The target is a DUF4219 domain-containing protein from Gossypium.

Target sequence: MVSSGFSPATPPVFNGERFHIWVVKIRTYLQVFDLWEVINSDAEPAPLRANPTVAQIRQHANERTKRHKAMSYIQNCVSDVIFTRIMACETPKKAWDKLKEEFQGT

Starting binder sequence: QSLREELIEGFYDAQRQVFKQLRIMRDAALYGAGGAAYAAYYDDYDDEYEEYSEAEQATLRKFQSVFLSNAREALQ

Modelled complex:
């Protein structure tokens, strides 16, 4: 696991056990860094308009970065086996919901 | 090991990750499109004793509050 910028070096890895503990750690981190909303709302930024202002370009890039960071974080916090279950998910919300569906009641 | 003990251990693990992330973001601001004020932060500092900015301190307080709220929910 290698990354720069936002990605943590060695996050706690969910291996299918103690989901309720793992959820507390991961959700807290996502909430603190304002990544939980992009998971929960599942919103994509609107496409840039023609002739966007600098502020519009920066906001659009920031929103895309948040979705990417949230997905990358979820993917890096699970074992390889569990990763294969969520790797086809196109959004962080779908990945998160799949983990809850499969593990929340176990 | 009890659920409470696991959550306490998890708190310190998660807090350390928040500290690491704050450092990464500070470094990214020094080299990215941040405001002109961030150009002054590329000086090296001793990490153990560096004072955190007001925004960073607010993030740490938010971490503590949010973790406790989520942990209480998990203990129900």
């Amino acid at each position: 696991m290698v990354s720069s910028g936002f990605s943590p070096a060695t996050p706690p890895v969910f291996n299918g056990e103690r989901f309720h503990i793992w959820v507390v750690k991961i959700r807290t981190y996502l909430q603190v860094f304002d990544l939980w909303e992009v998971i929960n709302s599942d919103a994509e930024p609107a496409p840039l308009r023609a002739n966007p202002t600098v502020a519009q370009i920066r906001q659009h890039a920031n929103e895309r970065t948040k979705r990417h960071k949230a997905m990358s974080y979820i993917q890096n916090c699970v074992s390889d086996v569990i990763f294969t279950r969520i790797m086809a998910c196109e959004t962080p919300k779908k990945a998160w919901d799949k983990l809850k569906e499969e593990f929340q009641g176990t | 090991q009890s659920l409470r003990e696991e959550l306490i251990e998890g708190f310190y693990d998660a807090q350390r990750q928040v500290f690491k992330q704050l450092r990464i973001m500070r470094d990214a601001a020094l080299y990215g499109a941040g405001g002109a004020a961030y150009a002054a932060y590329y000086d090296d500092y001793d990490d153990e004793y560096e004072e955190y900015s007001e925004a960073e301190q607010a993030t740490l307080r938010k971490f503590q509050s949010v973790f406790l709220s989520n942990a209480r929910e998990a203990l129900q």

All structures and binding effects described here were predicted by computation, and none was measured.

## Round 1: T59W and K62L

Swapping T59W and K62L together, in the binder's fourth helix, gave a large predicted loss against the starting design, which served as the first reference. T59 had only grazed target V32 and F33. K62 had done much more, lying against V32, hydrogen bonding to the backbone of Q31 and forming a salt bridge with D34. Leucine can make neither polar interaction, and tryptophan needs far more room than threonine. Either change could have been responsible, and the variant could not be placed reliably on the target.

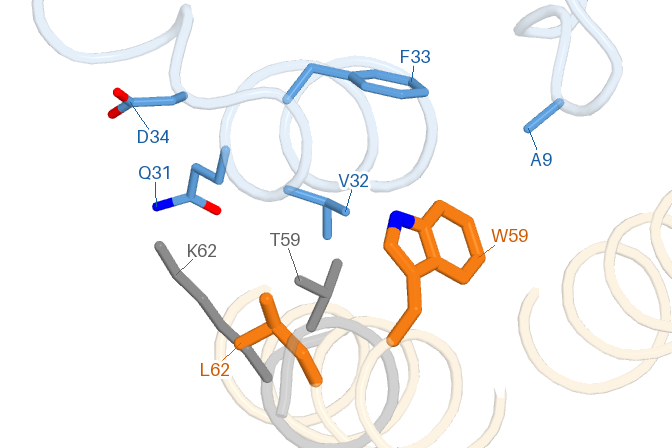
T59W and K62L near target Q31, V32, F33 and D34, with old side chains in gray, new ones in orange and target residues in blue. These views use one predicted model apiece and draw its polar contacts as dashes; the text follows the consensus of the predictions, so the two can differ.

## Round 2: E6W and A71L

With E6W in the first helix and A71L in the fourth, the design was a much poorer predicted binder. In the reference, E6 rested against target I21, while A71 was just within reach of target V24. Both swaps added hydrophobic bulk, which helps only where there is space to fill. Crowding was one possible explanation, but no dependable model of the complex emerged to support it.

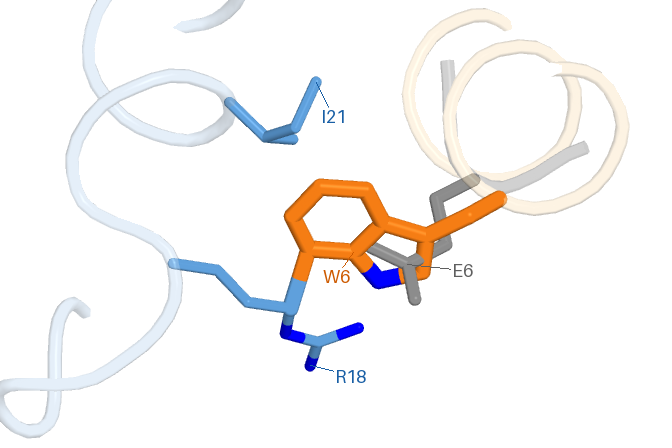
E6W beside target R18 and I21.

## Round 3: A14L and V66I

The binder swaps A14L and V66I came out ahead in the prediction, and both were carried into a new reference. A14, in the first helix, had made no lasting contact, whereas leucine reached target K25, T28 and Y29. In the fourth helix, I66 kept valine's contacts with target T28 and Q31 and added V32. Slightly longer aliphatic side chains probably covered more of the target helix, although this round could not divide the credit between them.

Nearby, binder Q17 gained contact with target T10, and the hydrogen bond from K62 moved from the backbone of Q31 to that of V32. Binder N70 lost its hydrogen bond to target R27.

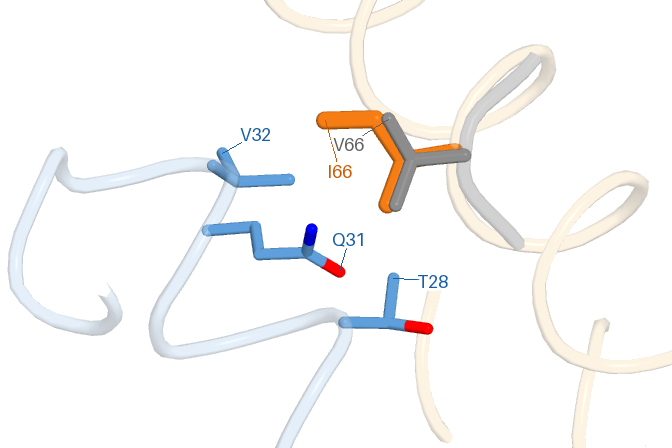
V66I beside target T28, Q31 and V32.

## Round 4: L14Y and I66T

Changing the same binder positions to L14Y and I66T was predicted to be severely damaging. Tyrosine still lay against target K25 and T28, reached P12 and made backbone hydrogen bonds with K25 and Y29, but it gave up leucine's packing against Y29. The smaller, more polar T66 lost target V32. Elsewhere, binder Q17 let go of T10 and Q21 of F33, while F63 picked up target Y29 and F33. These shifts suggested a disturbed fit that the new hydrogen bonds did not make up for.

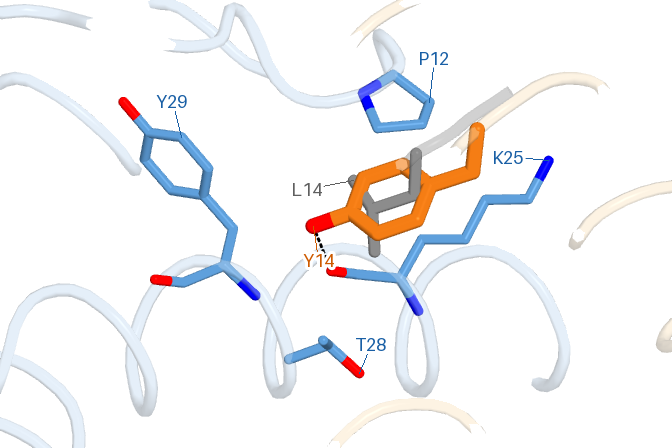
L14Y among target P12, K25, T28 and Y29.

## Round 5: Q21K and L22W

The neighboring first-helix swaps Q21K and L22W fell far behind in the prediction. Binder Q21 had been in contact with target F6, Y29 and F33, and L22 with F33. A positive charge and a large indole ring may have been hard to accommodate together at this aromatic patch. The model found no convincing bound arrangement, so the cause remained open.

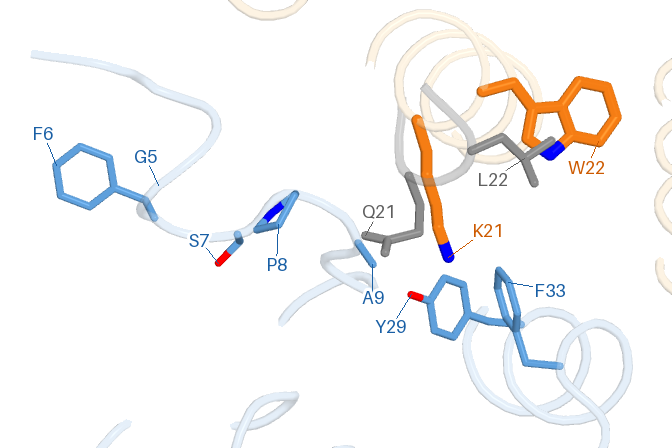
Q21K and L22W near target F6, Y29, F33 and the loop residues around P8.

## Round 6: A33P and A74L

A predicted gain followed from A33P and A74L, and the reference now carried both along with L14 and I66. Near the end of the fourth helix, A74 had merely brushed target V24. Leucine extended across target H20, I21 and V24, a largely nonpolar surface well suited to it. Binder position 33, in a loop, had no persistent target contact as either alanine or proline. The contacts therefore pointed to L74, but the swaps were never separated, and proline might have helped by stiffening the loop.

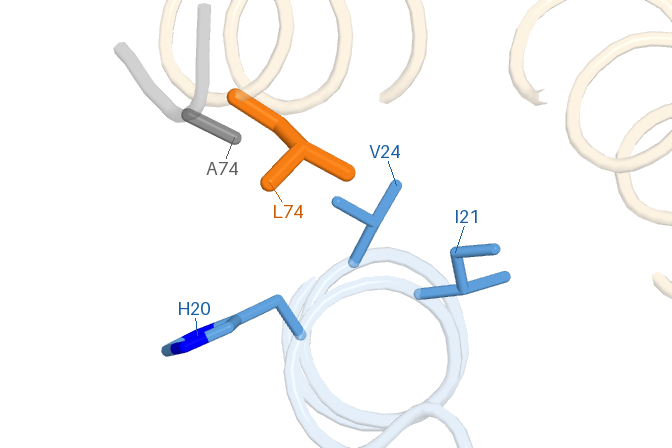
A74L beside target H20, I21 and V24.

## Round 7: M25E and F67Y

M25E and F67Y were predicted to be tolerated, with no real change from the reference, and neither was kept. Binder M25, in the first helix, had rested on target F33, which glutamate hardly reached. In the fourth helix, Y67 met target V24 and T28 just as phenylalanine had. The ring seemed to do the work at position 67, and the contact at position 25 appeared to contribute little.

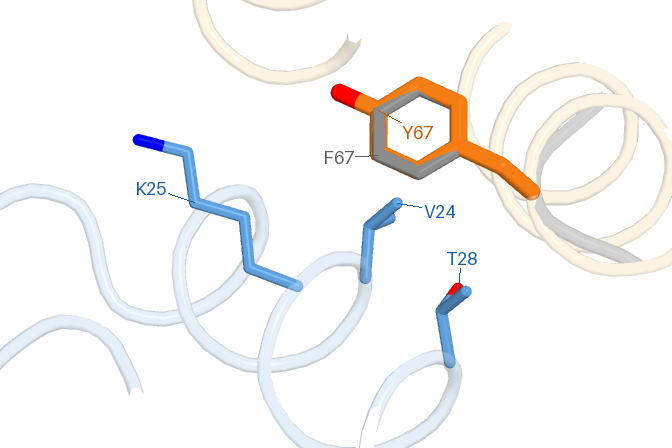
F67Y near target V24, K25 and T28.

## Round 8: L7I and F63Y

The conservative pair L7I and F63Y was predicted to be harmful. Binder L7, in the first helix, had leaned on target V24, and isoleucine, which branches closer to the backbone, failed to hold that contact. Y63, in the fourth helix, retained phenylalanine's contacts with target T28 and V32. The missing V24 contact was the visible difference, though a hydroxyl placed against a partly nonpolar surface could also have carried a cost.

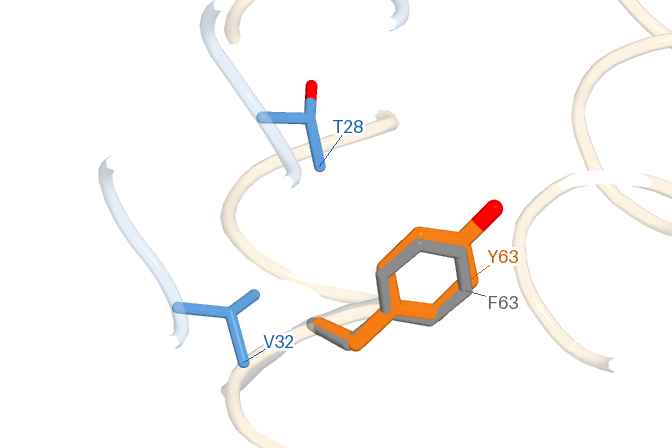
F63Y beside target T28 and V32.

## Round 9: Q21E and I24N

Q21E and I24N, both in the binder's first helix, came out level with the reference in the prediction and were not adopted. Glutamate has nearly the shape of glutamine and preserved its contact with target F33. Binder position 24 made no sustained contact before or after, which probably explained why a polar residue could stand in for a hydrophobic one.

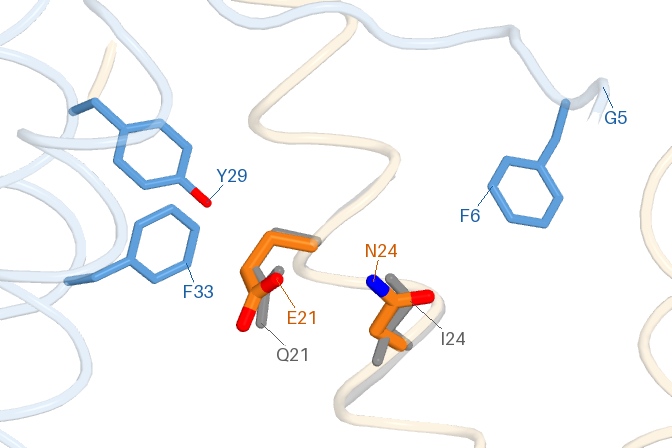
Q21E and I24N with target G5, F6, Y29 and F33.

## Round 10: L22V and I66V

Shortening two binder side chains with L22V and I66V was predicted to be harmless but no improvement, so the reference stood. L22 had only skimmed target F33 in this reference, and valine sat against it more consistently. V66 kept target T28 and Q31 but lost V32. Unless the two effects canceled, isoleucine's extra reach mattered little, which hinted that A14L had supplied most of the gain in round 3.

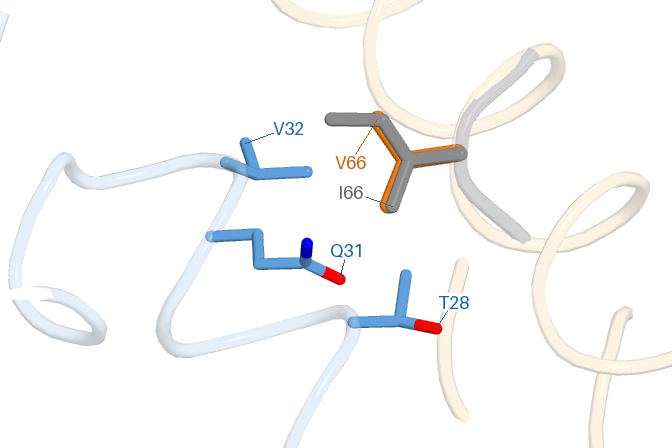
I66V beside target T28, Q31 and V32.

## Round 11: E6R and L22K

Introducing E6R and L22K into the first helix produced a predicted loss. In this reference, binder E6 formed a salt bridge with target R18 as well as touching I21. Arginine remained in contact with I21 but put a positive charge close to R18, so an attraction probably became a repulsion. K22 lay against target F33, and binder N70 gained contact with R27. The charge reversal was the more evident liability, although lysine's share was unknown.

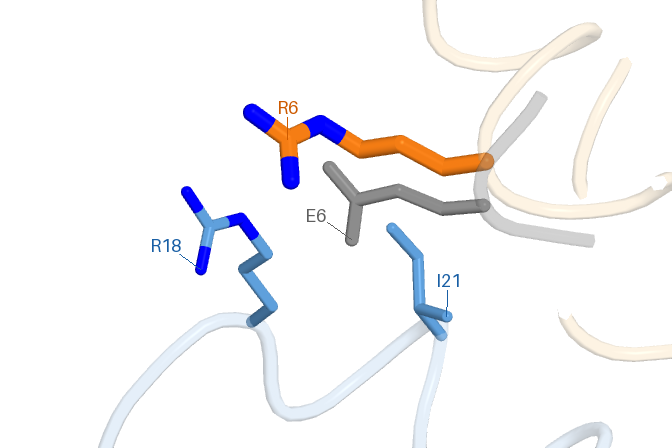
E6R beside target R18 and I21.

## Round 12: K20R and Q21E

The first-helix swaps K20R and Q21E left predicted binding about the same and were not carried forward. Binder K20 had scarcely reached target A9, while arginine settled against it. E21 again held the contact with target F33. Added contact with the target's N-terminal loop brought no evident benefit here, and glutamate at position 21 had now been tolerated with two different partners.

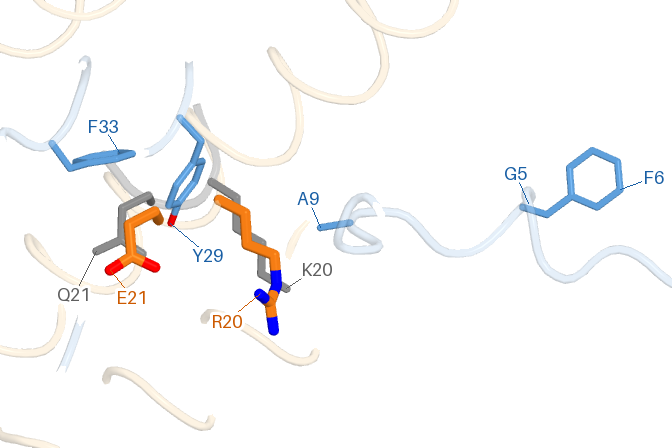
Q21E and K20R near target F6, A9, Y29 and F33.

## Round 13: E6R and V18M

Combining E6R with V18M, also in the first helix, was predicted to be very damaging. R6 again replaced the salt bridge to target R18 with a close approach of like charges. Binder V18 had fitted against target Y29 and F33; methionine kept both and reached V32, and binder L22 gained firmer contact with F33. The loss was greater than in round 11, suggesting that M18 was a poorer partner for R6 than K22 had been. Its broader contacts did not explain why.

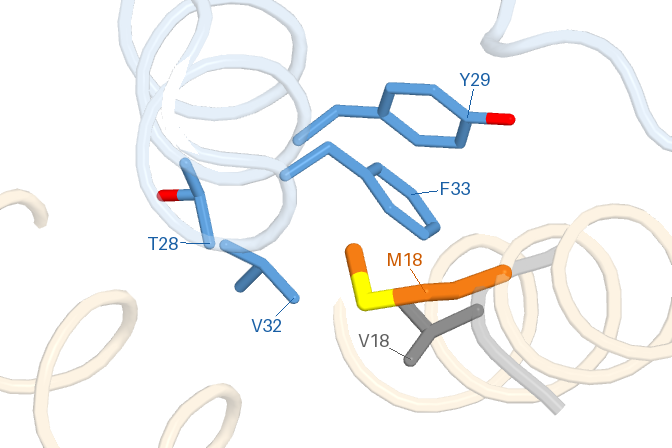
V18M among target T28, Y29, V32 and F33.

## Round 14: E6L and L14Y

E6L and L14Y together made a far poorer predicted binder. The swaps removed the binder's charged partner for target R18 and replaced the leucine that lay across K25, T28 and Y29. No trustworthy complex was obtained, so the new contacts could not be read. Both designs containing Y14 had now lost heavily, consistent with a site too tight for tyrosine, though each carried a second suspect change.

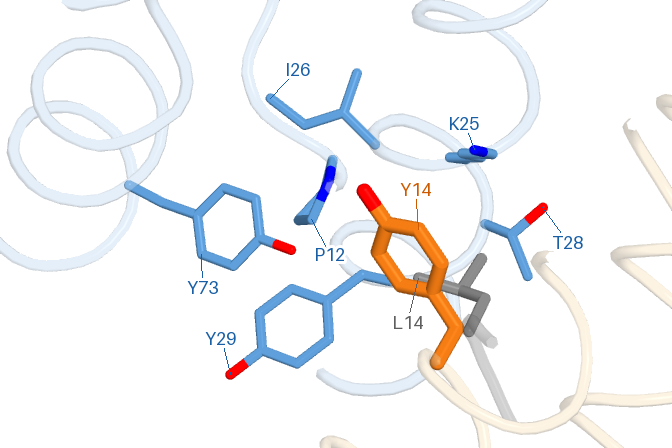
L14Y near target P12, K25, T28 and Y29.

## Round 15: I66V and F67Y

Pairing I66V with F67Y in the fourth helix was predicted to be neutral, and the reference was retained. V66 again lost target V32 while keeping T28 and Q31, and Y67 again matched phenylalanine against V24 and T28. Binder K62 also lost its hydrogen bond to the V32 backbone, with no apparent penalty. This agreed with rounds 7 and 10 that both positions had some latitude.

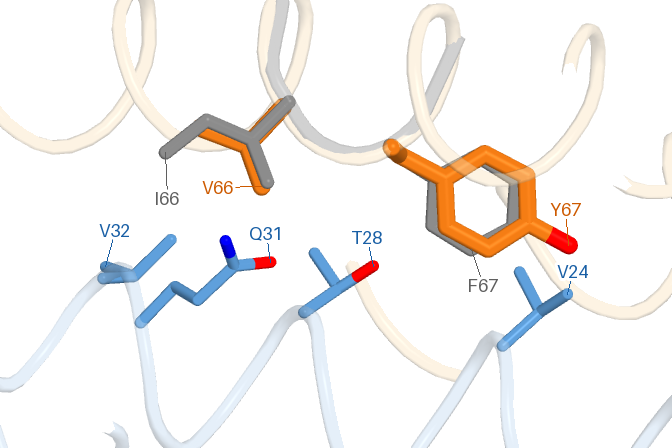
I66V and F67Y along target V24, T28, Q31 and V32.

## Round 16: E6M and V18M

The first-helix swaps E6M and V18M came out behind in the prediction. M6 touched target R18 but could not form the salt bridge, and it lost I21. M18 once more added target V32 to Y29 and F33. Binder L7 gained contact with target I21 and N70 with R27, while binder Q21 lost F33 and L74 lost I21. This design differed from that of round 13 only at position 6 and suffered less, as expected if a neutral residue beside R18 costs less than a positive one.

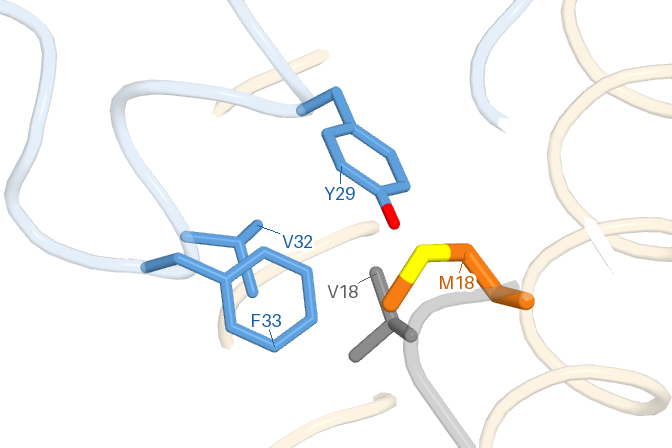
V18M beside target Y29, V32 and F33.

## The final design

The best design overall was the reference from round 6, carrying A14L, A33P, V66I and A74L. It was a better predicted binder than the starting design, and its interface was modelled with confidence.

Final binder sequence: QSLREELIEGFYDLQRQVFKQLRIMRDAALYGPGGAAYAAYYDDYDDEYEEYSEAEQATLRKFQSIFLSNARELLQ

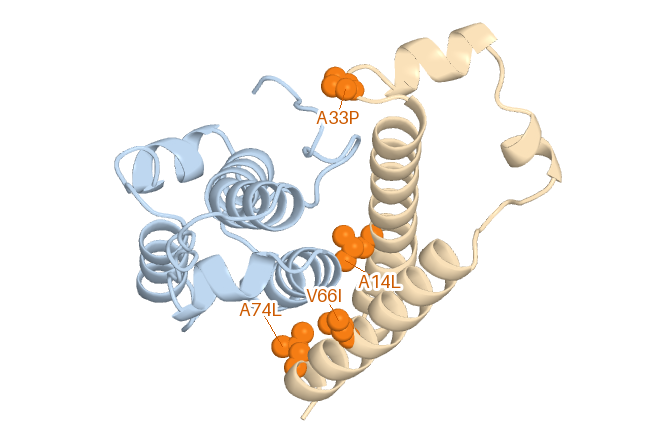
The whole final complex, with the target in pale blue, the binder in pale orange and the side chains that differ from the start as orange spheres.

## What the predictions favor

The predictions favored a mostly hydrophobic face, formed by the binder's first and fourth helices, laid along the target from H20 to F33. Both gains included an alanine replaced by leucine: at binder position 14, against target K25, T28 and Y29, and at 74, against H20, I21 and V24. The rest of that face was best left with L3 on target I21, L7 on V24, V18 on Y29 and F33, and F63 on T28 and V32. Position 66 accepted isoleucine or valine, and 67 phenylalanine or tyrosine. Binder positions 20, 21, 22, 24 and 25 tolerated some substitutions without benefit.

Polar residues flanked this face. Binder E6 paired with target R18, and every design that replaced it did worse. K62 paired with target D34, and the one design without it lost heavily. N70 hydrogen bonded to target T28 and Q31, and Q17 to the backbone of A9, but neither was varied.

Because swaps always came in pairs, the cautions for individual positions are inferences. The predictions argued most consistently against removing the negative charge at binder position 6, especially by reversing it, and against tyrosine at 14 or methionine at 18. Tryptophan at 6, 22 or 59 appeared only in designs with large predicted losses, and even L7I with F63Y was unfavorable. Overall, they favored moderate aliphatic side chains where alanine left target surface uncovered, with the complementary charges at either end kept in place.